# Side-chain substitutions in a minibinder for phnH

The target was the hydroalkoxylation enzyme phnH from Penicillium.

Target sequence: MKFTYLVSLAAFAVTALGSRPTPPNLEFLFSANLTKGPAYIYDQSDAQIKALQTLTGGIIAGPNFDGTVIGGTALSTRGADGTIRADAHYLIQTSDGANILVTESAAIPYVAVLFDTSSEKYNWLNNVTAWGTPPNLNEINFLEYWQIE

Starting binder sequence: SIKVSEEKDKDGKTVFVVTFPSGTEIKAVPAIGISVDRARRDLQEFADSDDPNVDTSLLAFISAFMVPVPN

Predicted complex (target, then binder):
């Protein structure tokens, strides 16, 4: 009983420690150099300011695809606590002619993105969640995106 | 630290001058829909902030809520 119980407790303790979620791996997915149009304020109060900008272009580069941003919109909010959040949708057209919609949610300087495409070559992106940030925080329109695995 | 000052353009309109700790200087006017008084208040909040991400947040504010102008 004592040896068997001690072995079982040690195995259970190792198993319990091994059951904690491991941190995700990050695999580089693509970079984006985004071009924005002028800002238009559509809501303003003491609590927050809201703006719309168009996404008028951009350069997409990565190991699995490259292309351009055809267009999109970004909605930015500065809250009462001074934080800045953004939600964006933009379309990537790959150099080989596929269309990929990017849906972005940001709490500056960090962004999370999801993808939507019917391309047989790229529809694996539909199951990808990516995280991104500017590698240089002084160049906030140049971002690197990493697949969360 | 971040510094915020003001100057006037040739038409007498306020132009904000934002100086980053690096010495980089950006001039900007409020976007359509934000008053000069509101922009002044918000820019000062960035200058007074202890947030370690304040420089990036200020760049995002200028990009989303103001219009950069040439020096």
């Amino acid at each position: 009983m004592k040896f068997t119980y001690l072995v079982s407790l040690a195995a259970f303790a190792v198993t319990a420690l091994g059951s904690r979620p491991t941190p995700p791996n990050l695999e580089f997915l693509f970079s984006a150099n985004l071009t924005k149009g002028p800002a238009y304020i559509y809501d303003q109060s003491d609590a927050q300011i809201k703006a719309l900008q168009t996404l008028t272009g951009g350069i997409i580069a990565g190991p699995n695809f490259d292309g351009t941003v055809i267009g999109g919109t970004a909605l930015s909010t500065r809250g009462a606590d001074g934080t800045i959040r953004a939600d964006a949708h933009y379309l990537i057209q790959t150099s080989d002619g596929a269309n990929i919609l990017v849906t972005e949610s940001a709490a500056i300087p960090y962004v999370a993105v999801l993808f939507d495409t019917s391309s047989e070559k790229y529809n694996w992106l539909n199951n990808v969640t990516a995280w991104g940030t500017p590698p240089n925080l002084n160049e906030i329109n140049f971002l690197e995106y990493w697949q969360i695995e | 630290s971040i510094k915020v000052s003001e100057e006037k353009d040739k038409d007498g309109k306020t132009v904000f001058v934002v100086t980053f700790p690096s010495g980089t200087e950006i001039k900007a006017v409020p976007a359509i829909g934000i008053s000069v008084d509101r922009a002044r208040r918000d820019l000062q909040e960035f200058a007074d902030s202890d947030d370690p991400n304040v420089d990036t947040s200020l760049l995002a504010f200028i990009s989303a809520f103001m219009v950069p102008v040439p020096n």

All structures and binding outcomes here were predicted by computer rather than measured.

## 1. p.Phe61Gln

For p.Phe61Gln, predicted binding to the target was steady. In the binder's second helix, Phe61 had rested against target Arg78, and glutamine hydrogen-bonded to that residue instead. One interaction may have compensated for the other, though contacts also shifted elsewhere. The starting sequence remained the best design so far.

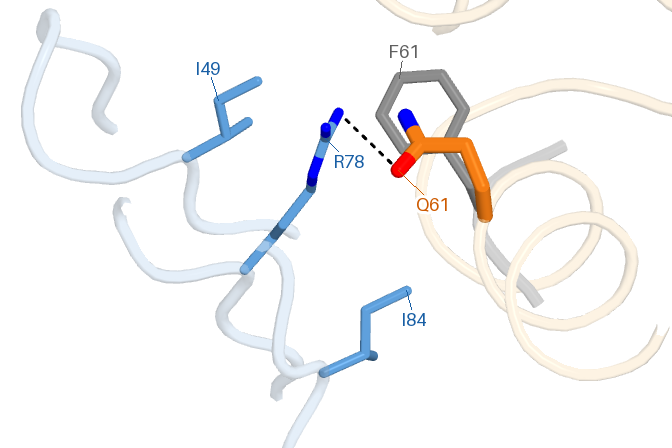
The p.Phe61Gln site, with the old side chain in gray, the new one in orange, and target Ile49, Arg78 and Ile84 in blue. Each close-up shows one of several predicted models, with close polar atoms joined by dashes; only those that persist from model to model count as bonds in the text.

## 2. p.Arg38Ile

After p.Arg38Ile, the predicted affinity was lower, and the mutant was set aside. Arg38, in the binder's first helix, had touched target Ile49 and hydrogen-bonded to the backbone of target Ser45. An isoleucine side chain cannot make that bond, a plausible cause, although the mutant could not be placed reliably on the target.

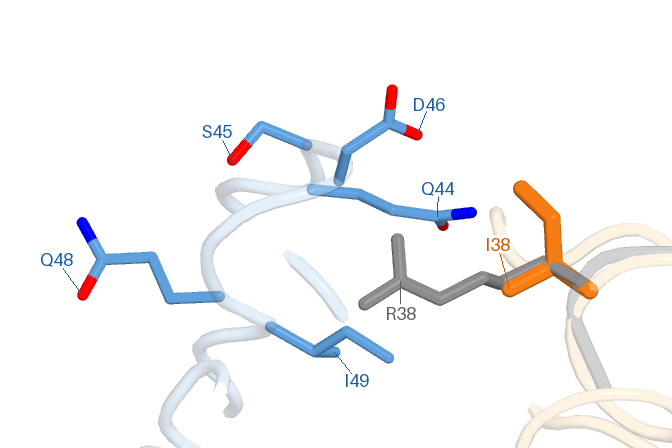
Binder p.Arg38Ile beside target Gln44, Ser45 and Ile49.

## 3. p.Ala60Leu

The p.Ala60Leu variant was dropped, as it was predicted to bind worse. Ala60, in the binder's second helix, had nestled against target Ile84 and Ile108. Leucine may have been too bulky for that hydrophobic space, but its placement was uncertain.

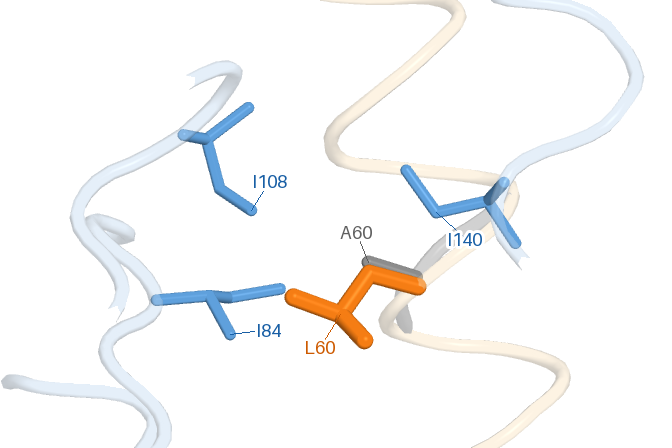
Binder p.Ala60Leu with target Ile84, Ile108 and Ile140.

## 4. p.Phe65Tyr

When it came to p.Phe65Tyr, modelled binding got much worse, and phenylalanine stayed. From the binder's second helix, Phe65 had sat among target Ile41, Ile49, Lys50, Ala51, Ser76, Thr77 and Arg78. No dependable arrangement emerged for the mutant, but so enclosed a site may have tolerated an added hydroxyl poorly.

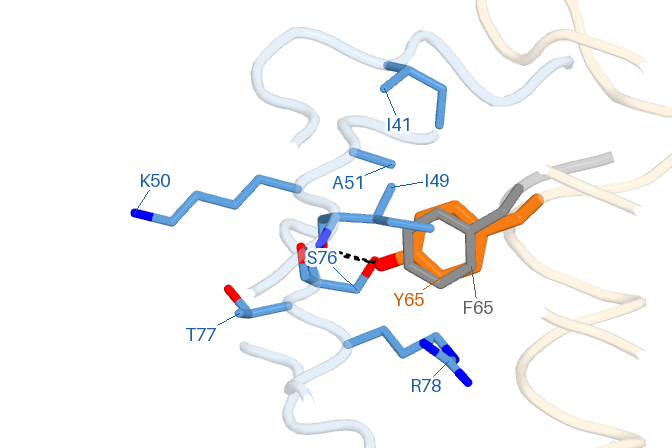
Binder p.Phe65Tyr among target Ile41, Ile49, Ala51, Ser76 and Arg78.

## 5. p.Thr56Val

For p.Thr56Val, computed binding held steady, and the substitution was not kept. At this position in the binder's second helix, both side chains lay against target Pro109 and Leu137. Valine replaces threonine's hydroxyl with a methyl, so the hydroxyl seemed to contribute little.

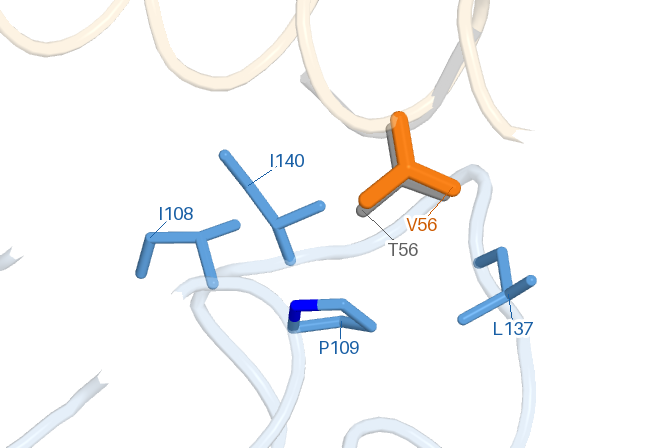
Binder p.Thr56Val near target Ile108, Pro109 and Leu137.

## 6. p.Arg38Thr

After p.Arg38Thr, the expected affinity was far lower, and arginine stayed. Threonine was probably too short to reach from the binder's first helix to target Ser45 and Ile49 as arginine had, though the modelled complex was too uncertain to confirm this.

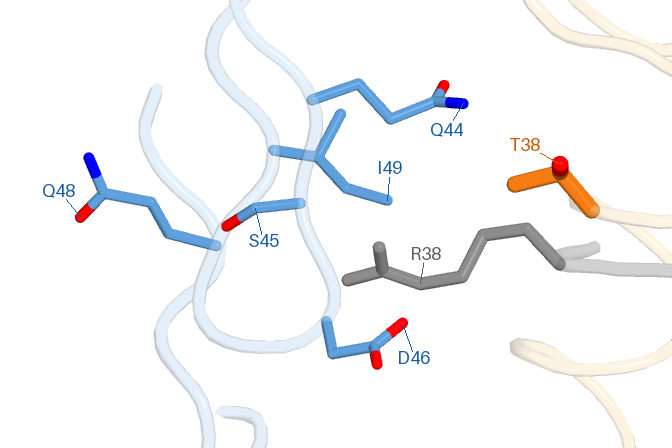
Binder p.Arg38Thr beside target Gln44, Ser45 and Ile49.

## 7. p.Ala31Tyr

The p.Ala31Tyr variant was discarded, with far weaker predicted binding. Ala31 had touched target Ala39 and Ile41 from a binder loop whose next residue, Ile32, paired backbone to backbone with target Ile41. A large ring may have disrupted this close approach, but the mutant gave no trustworthy geometry to inspect.

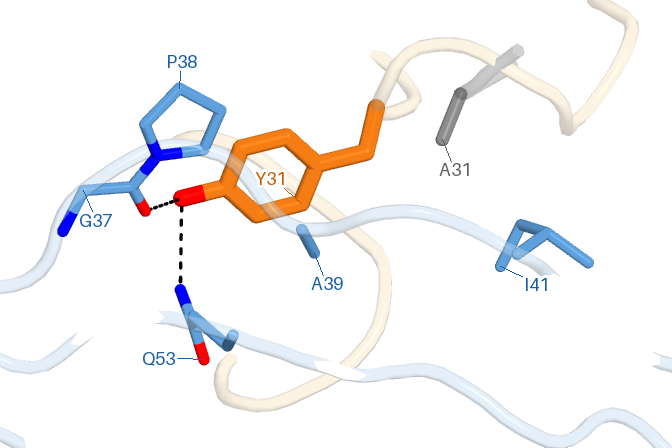
Binder p.Ala31Tyr with target Ala39, Ile41 and Gln53.

## 8. p.Val67Glu

Now, with p.Val67Glu, predicted binding got better, and this mutant became the best design so far. Val67, in the binder's fourth strand, had made no consistent contact with the target. Glutamate lay against target Pro38 and hydrogen-bonded to the backbone of target Ala39. Its greater length and its ability to accept a hydrogen bond apparently extended the interface.

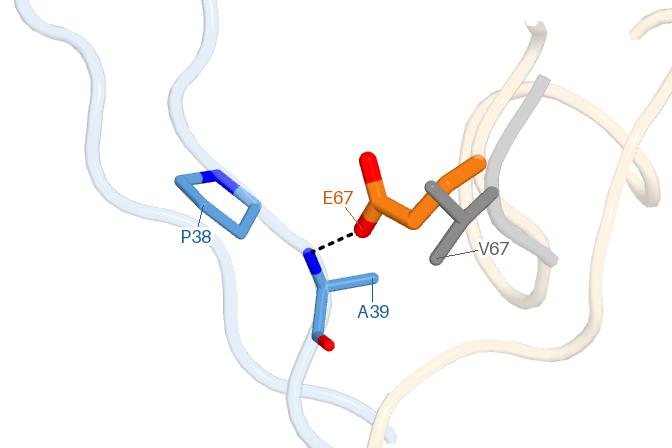
Binder p.Val67Glu beside target Pro38 and Ala39.

## 9. p.Arg38Trp

For p.Arg38Trp, modelled binding was lower than for the best design so far, and the mutant was rejected. From the binder's first helix, tryptophan covered target Gln44, Ser45 and Ile49 but lacked arginine's hydrogen bond to Ser45. Binder Ile32 also lost its backbone pairing with target Ile41. New contacts elsewhere apparently did not make up for these losses.

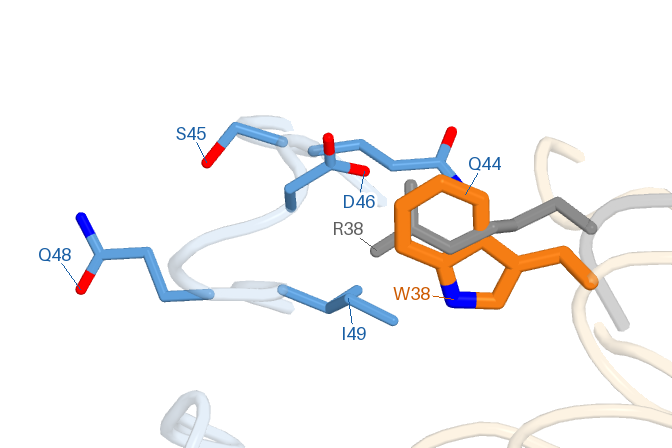
Binder p.Arg38Trp beside target Gln44, Ser45 and Ile49.

## 10. p.Glu45Trp

After p.Glu45Trp, the predicted affinity was higher, and the substitution was carried forward with p.Val67Glu. Glu45, in the binder's first helix, had formed a salt bridge with target Arg78, whereas tryptophan lay over target Asp81 and Gly82. Glycine leaves the backbone accessible to a flat ring, and covering that surface may have outweighed the lost charge pair. Binder Phe20 and Leu59 also gained contact with target Leu137, amid other shifts, so the benefit may not have been purely local.

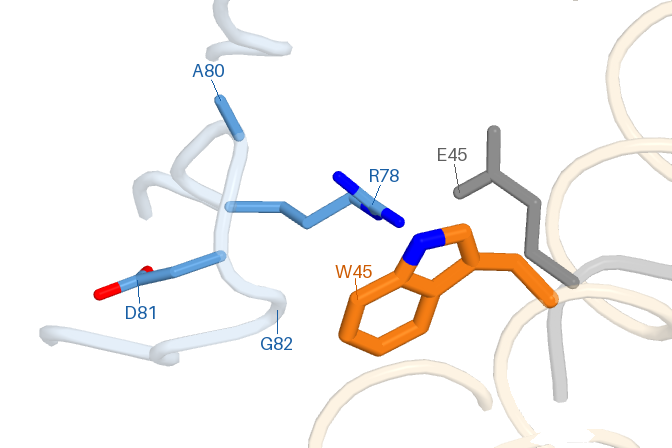
Binder p.Glu45Trp with target Arg78, Asp81 and Gly82.

## 11. p.Arg38His

The p.Arg38His variant was dropped, since it was expected to bind worse. Histidine kept the contact between the binder's first helix and target Ile49, but hydrogen-bonded to target Gln44 instead of the Ser45 backbone. Together with isoleucine, threonine and tryptophan, it suggested that this position needed arginine's combination of reach and a charged, hydrogen-donating tip.

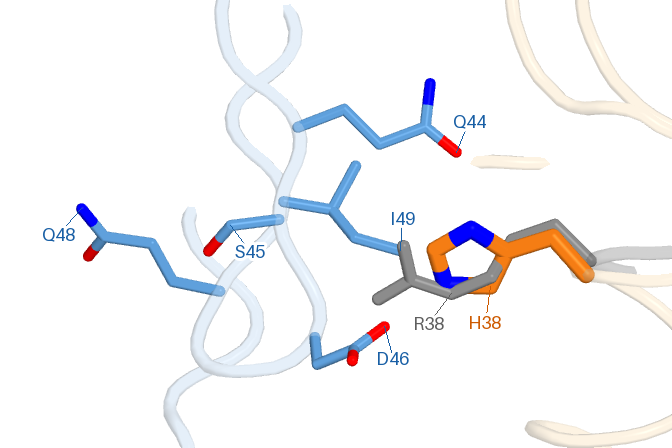
Binder p.Arg38His beside target Gln44, Ser45 and Ile49.

## 12. p.Thr24Lys

When it came to p.Thr24Lys, computed binding stayed where it was, and threonine was retained. Thr24, in the binder's third strand, had only grazed target Leu137. The longer lysine made fuller contact, a reminder that added contact need not strengthen predicted binding.

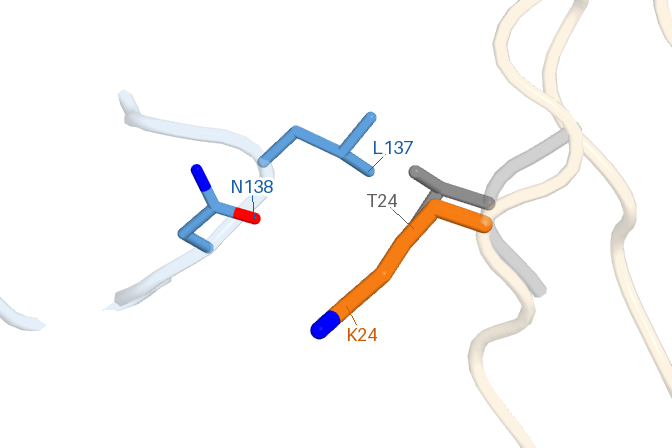
Binder p.Thr24Lys near target Leu137 and Asn138.

## 13. p.Ile34Leu

For p.Ile34Leu, predicted binding was higher, and the substitution joined the best design so far. In a binder loop, Ile34 had touched target Ile41, while leucine reached target Ile49 as well. Moving the branch point outward probably suited this hydrophobic patch better. The gain came even though binder Arg38 now lay near target Arg78, another positive charge.

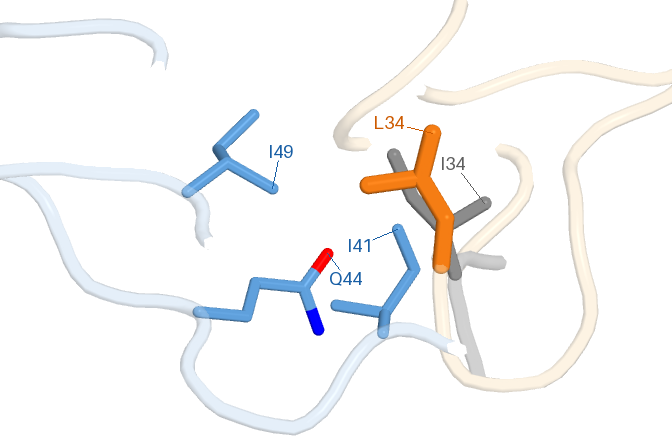
Binder p.Ile34Leu with target Ile41, Gln44 and Ile49.

## 14. p.Ser63Thr

After p.Ser63Thr, the modelled affinity was about the same, so serine stayed in the binder's second helix. Threonine preserved the hydrogen bond from the binder backbone to target Gln53, but lost serine's bond to target Lys36 and its contact with target Ile140. Those lost interactions therefore seemed dispensable.

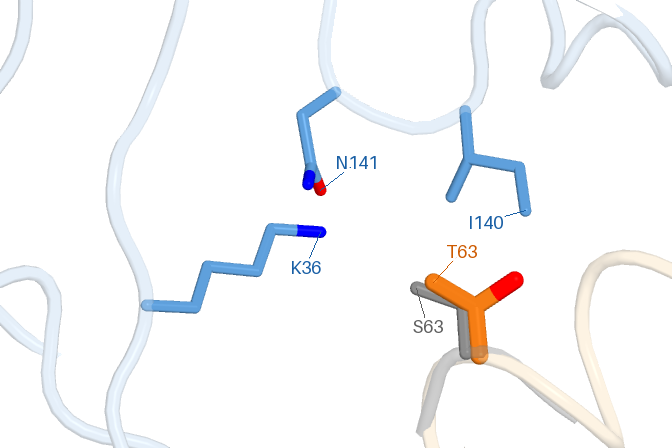
Binder p.Ser63Thr near target Lys36, Ile140 and Asn141.

## 15. p.Thr56Val

The p.Thr56Val variant, now made from the updated design, brought no predicted gain or loss and was not adopted. Thr56, in the binder's second helix, had touched target Ile108, Pro109 and Pro134, while valine touched target Pro109 and Pro135. Either small, branched side chain again appeared adequate for these nonpolar loop residues.

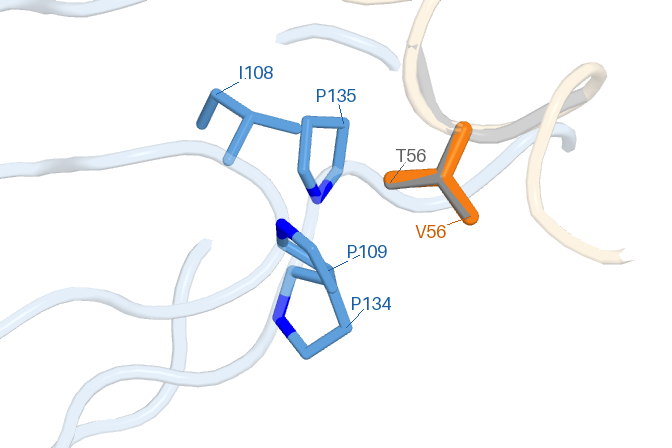
Binder p.Thr56Val with target Ile108, Pro109, Pro134 and Pro135.

## 16. p.Phe65Tyr

Now, with p.Phe65Tyr in the updated design, predicted binding again got much worse, and the mutant was rejected. Tyrosine kept most of phenylalanine's contacts and added hydrogen bonds to target Ser76 and the backbone of target Thr77 and Arg78. However, binder Trp45, Asn53 and Thr56 lost contact with target Asp81, Pro109 and Ile108, respectively. Stripping water from the hydroxyl and making room for it probably cost more than the new bonds returned.

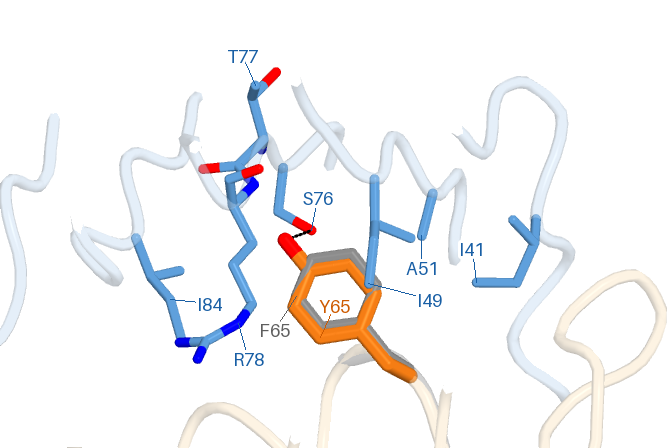
Binder p.Phe65Tyr among target Ile41, Ile49, Ser76, Thr77 and Arg78.

## 17. p.Ser22Asn

For p.Ser22Asn, expected binding was steady, and serine remained. Both side chains merely brushed target Leu137 from a binder loop, so the position probably lay too far toward the edge of the interface for this exchange to matter.

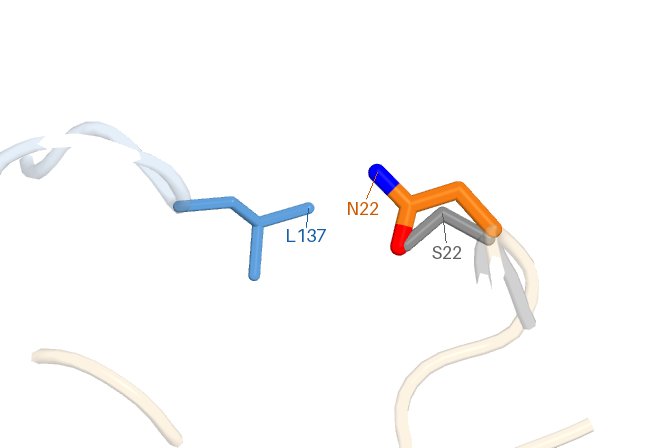
Binder p.Ser22Asn near target Leu137.

## What the predictions favored

The best design overall carried p.Ile34Leu + p.Glu45Trp + p.Val67Glu. Its interface was modelled with confidence, and it was predicted to bind far better than the starting design.

Final binder sequence: SIKVSEEKDKDGKTVFVVTFPSGTEIKAVPAIGLSVDRARRDLQWFADSDDPNVDTSLLAFISAFMEPVPN

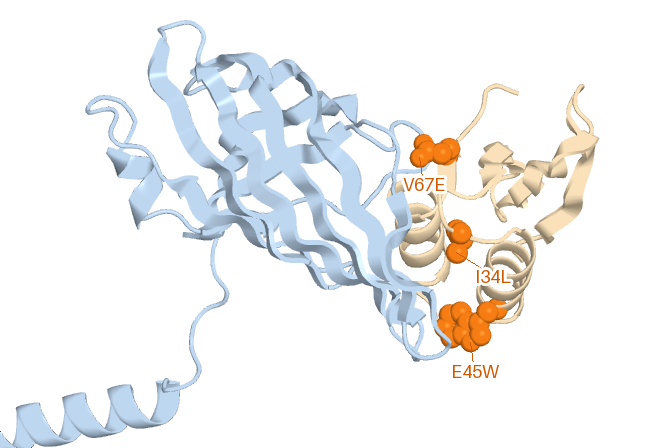
The final complex, with the target in pale blue, the binder in pale orange, and side chains that differ from the start as orange spheres.

At the core of the interface, the predictions favored close nonpolar fit: binder Phe65 and Leu34 against target Ile41 and Ile49, with small alanines at binder positions 31 and 60. Around that core, they favored a long hydrogen-bond donor, binder Arg38, for the backbone of target Ser45, and an acceptor, binder Glu67, for the backbone of target Ala39. A broad aromatic ring, binder Trp45, suited target Asp81 and Gly82.

Binder positions 22, 24, 56, 61 and 63 tolerated the substitutions tried without benefiting. The changes to avoid, according to the predictions, were adding a hydroxyl to binder Phe65, putting bulky side chains in place of binder Ala31 or Ala60, and replacing binder Arg38.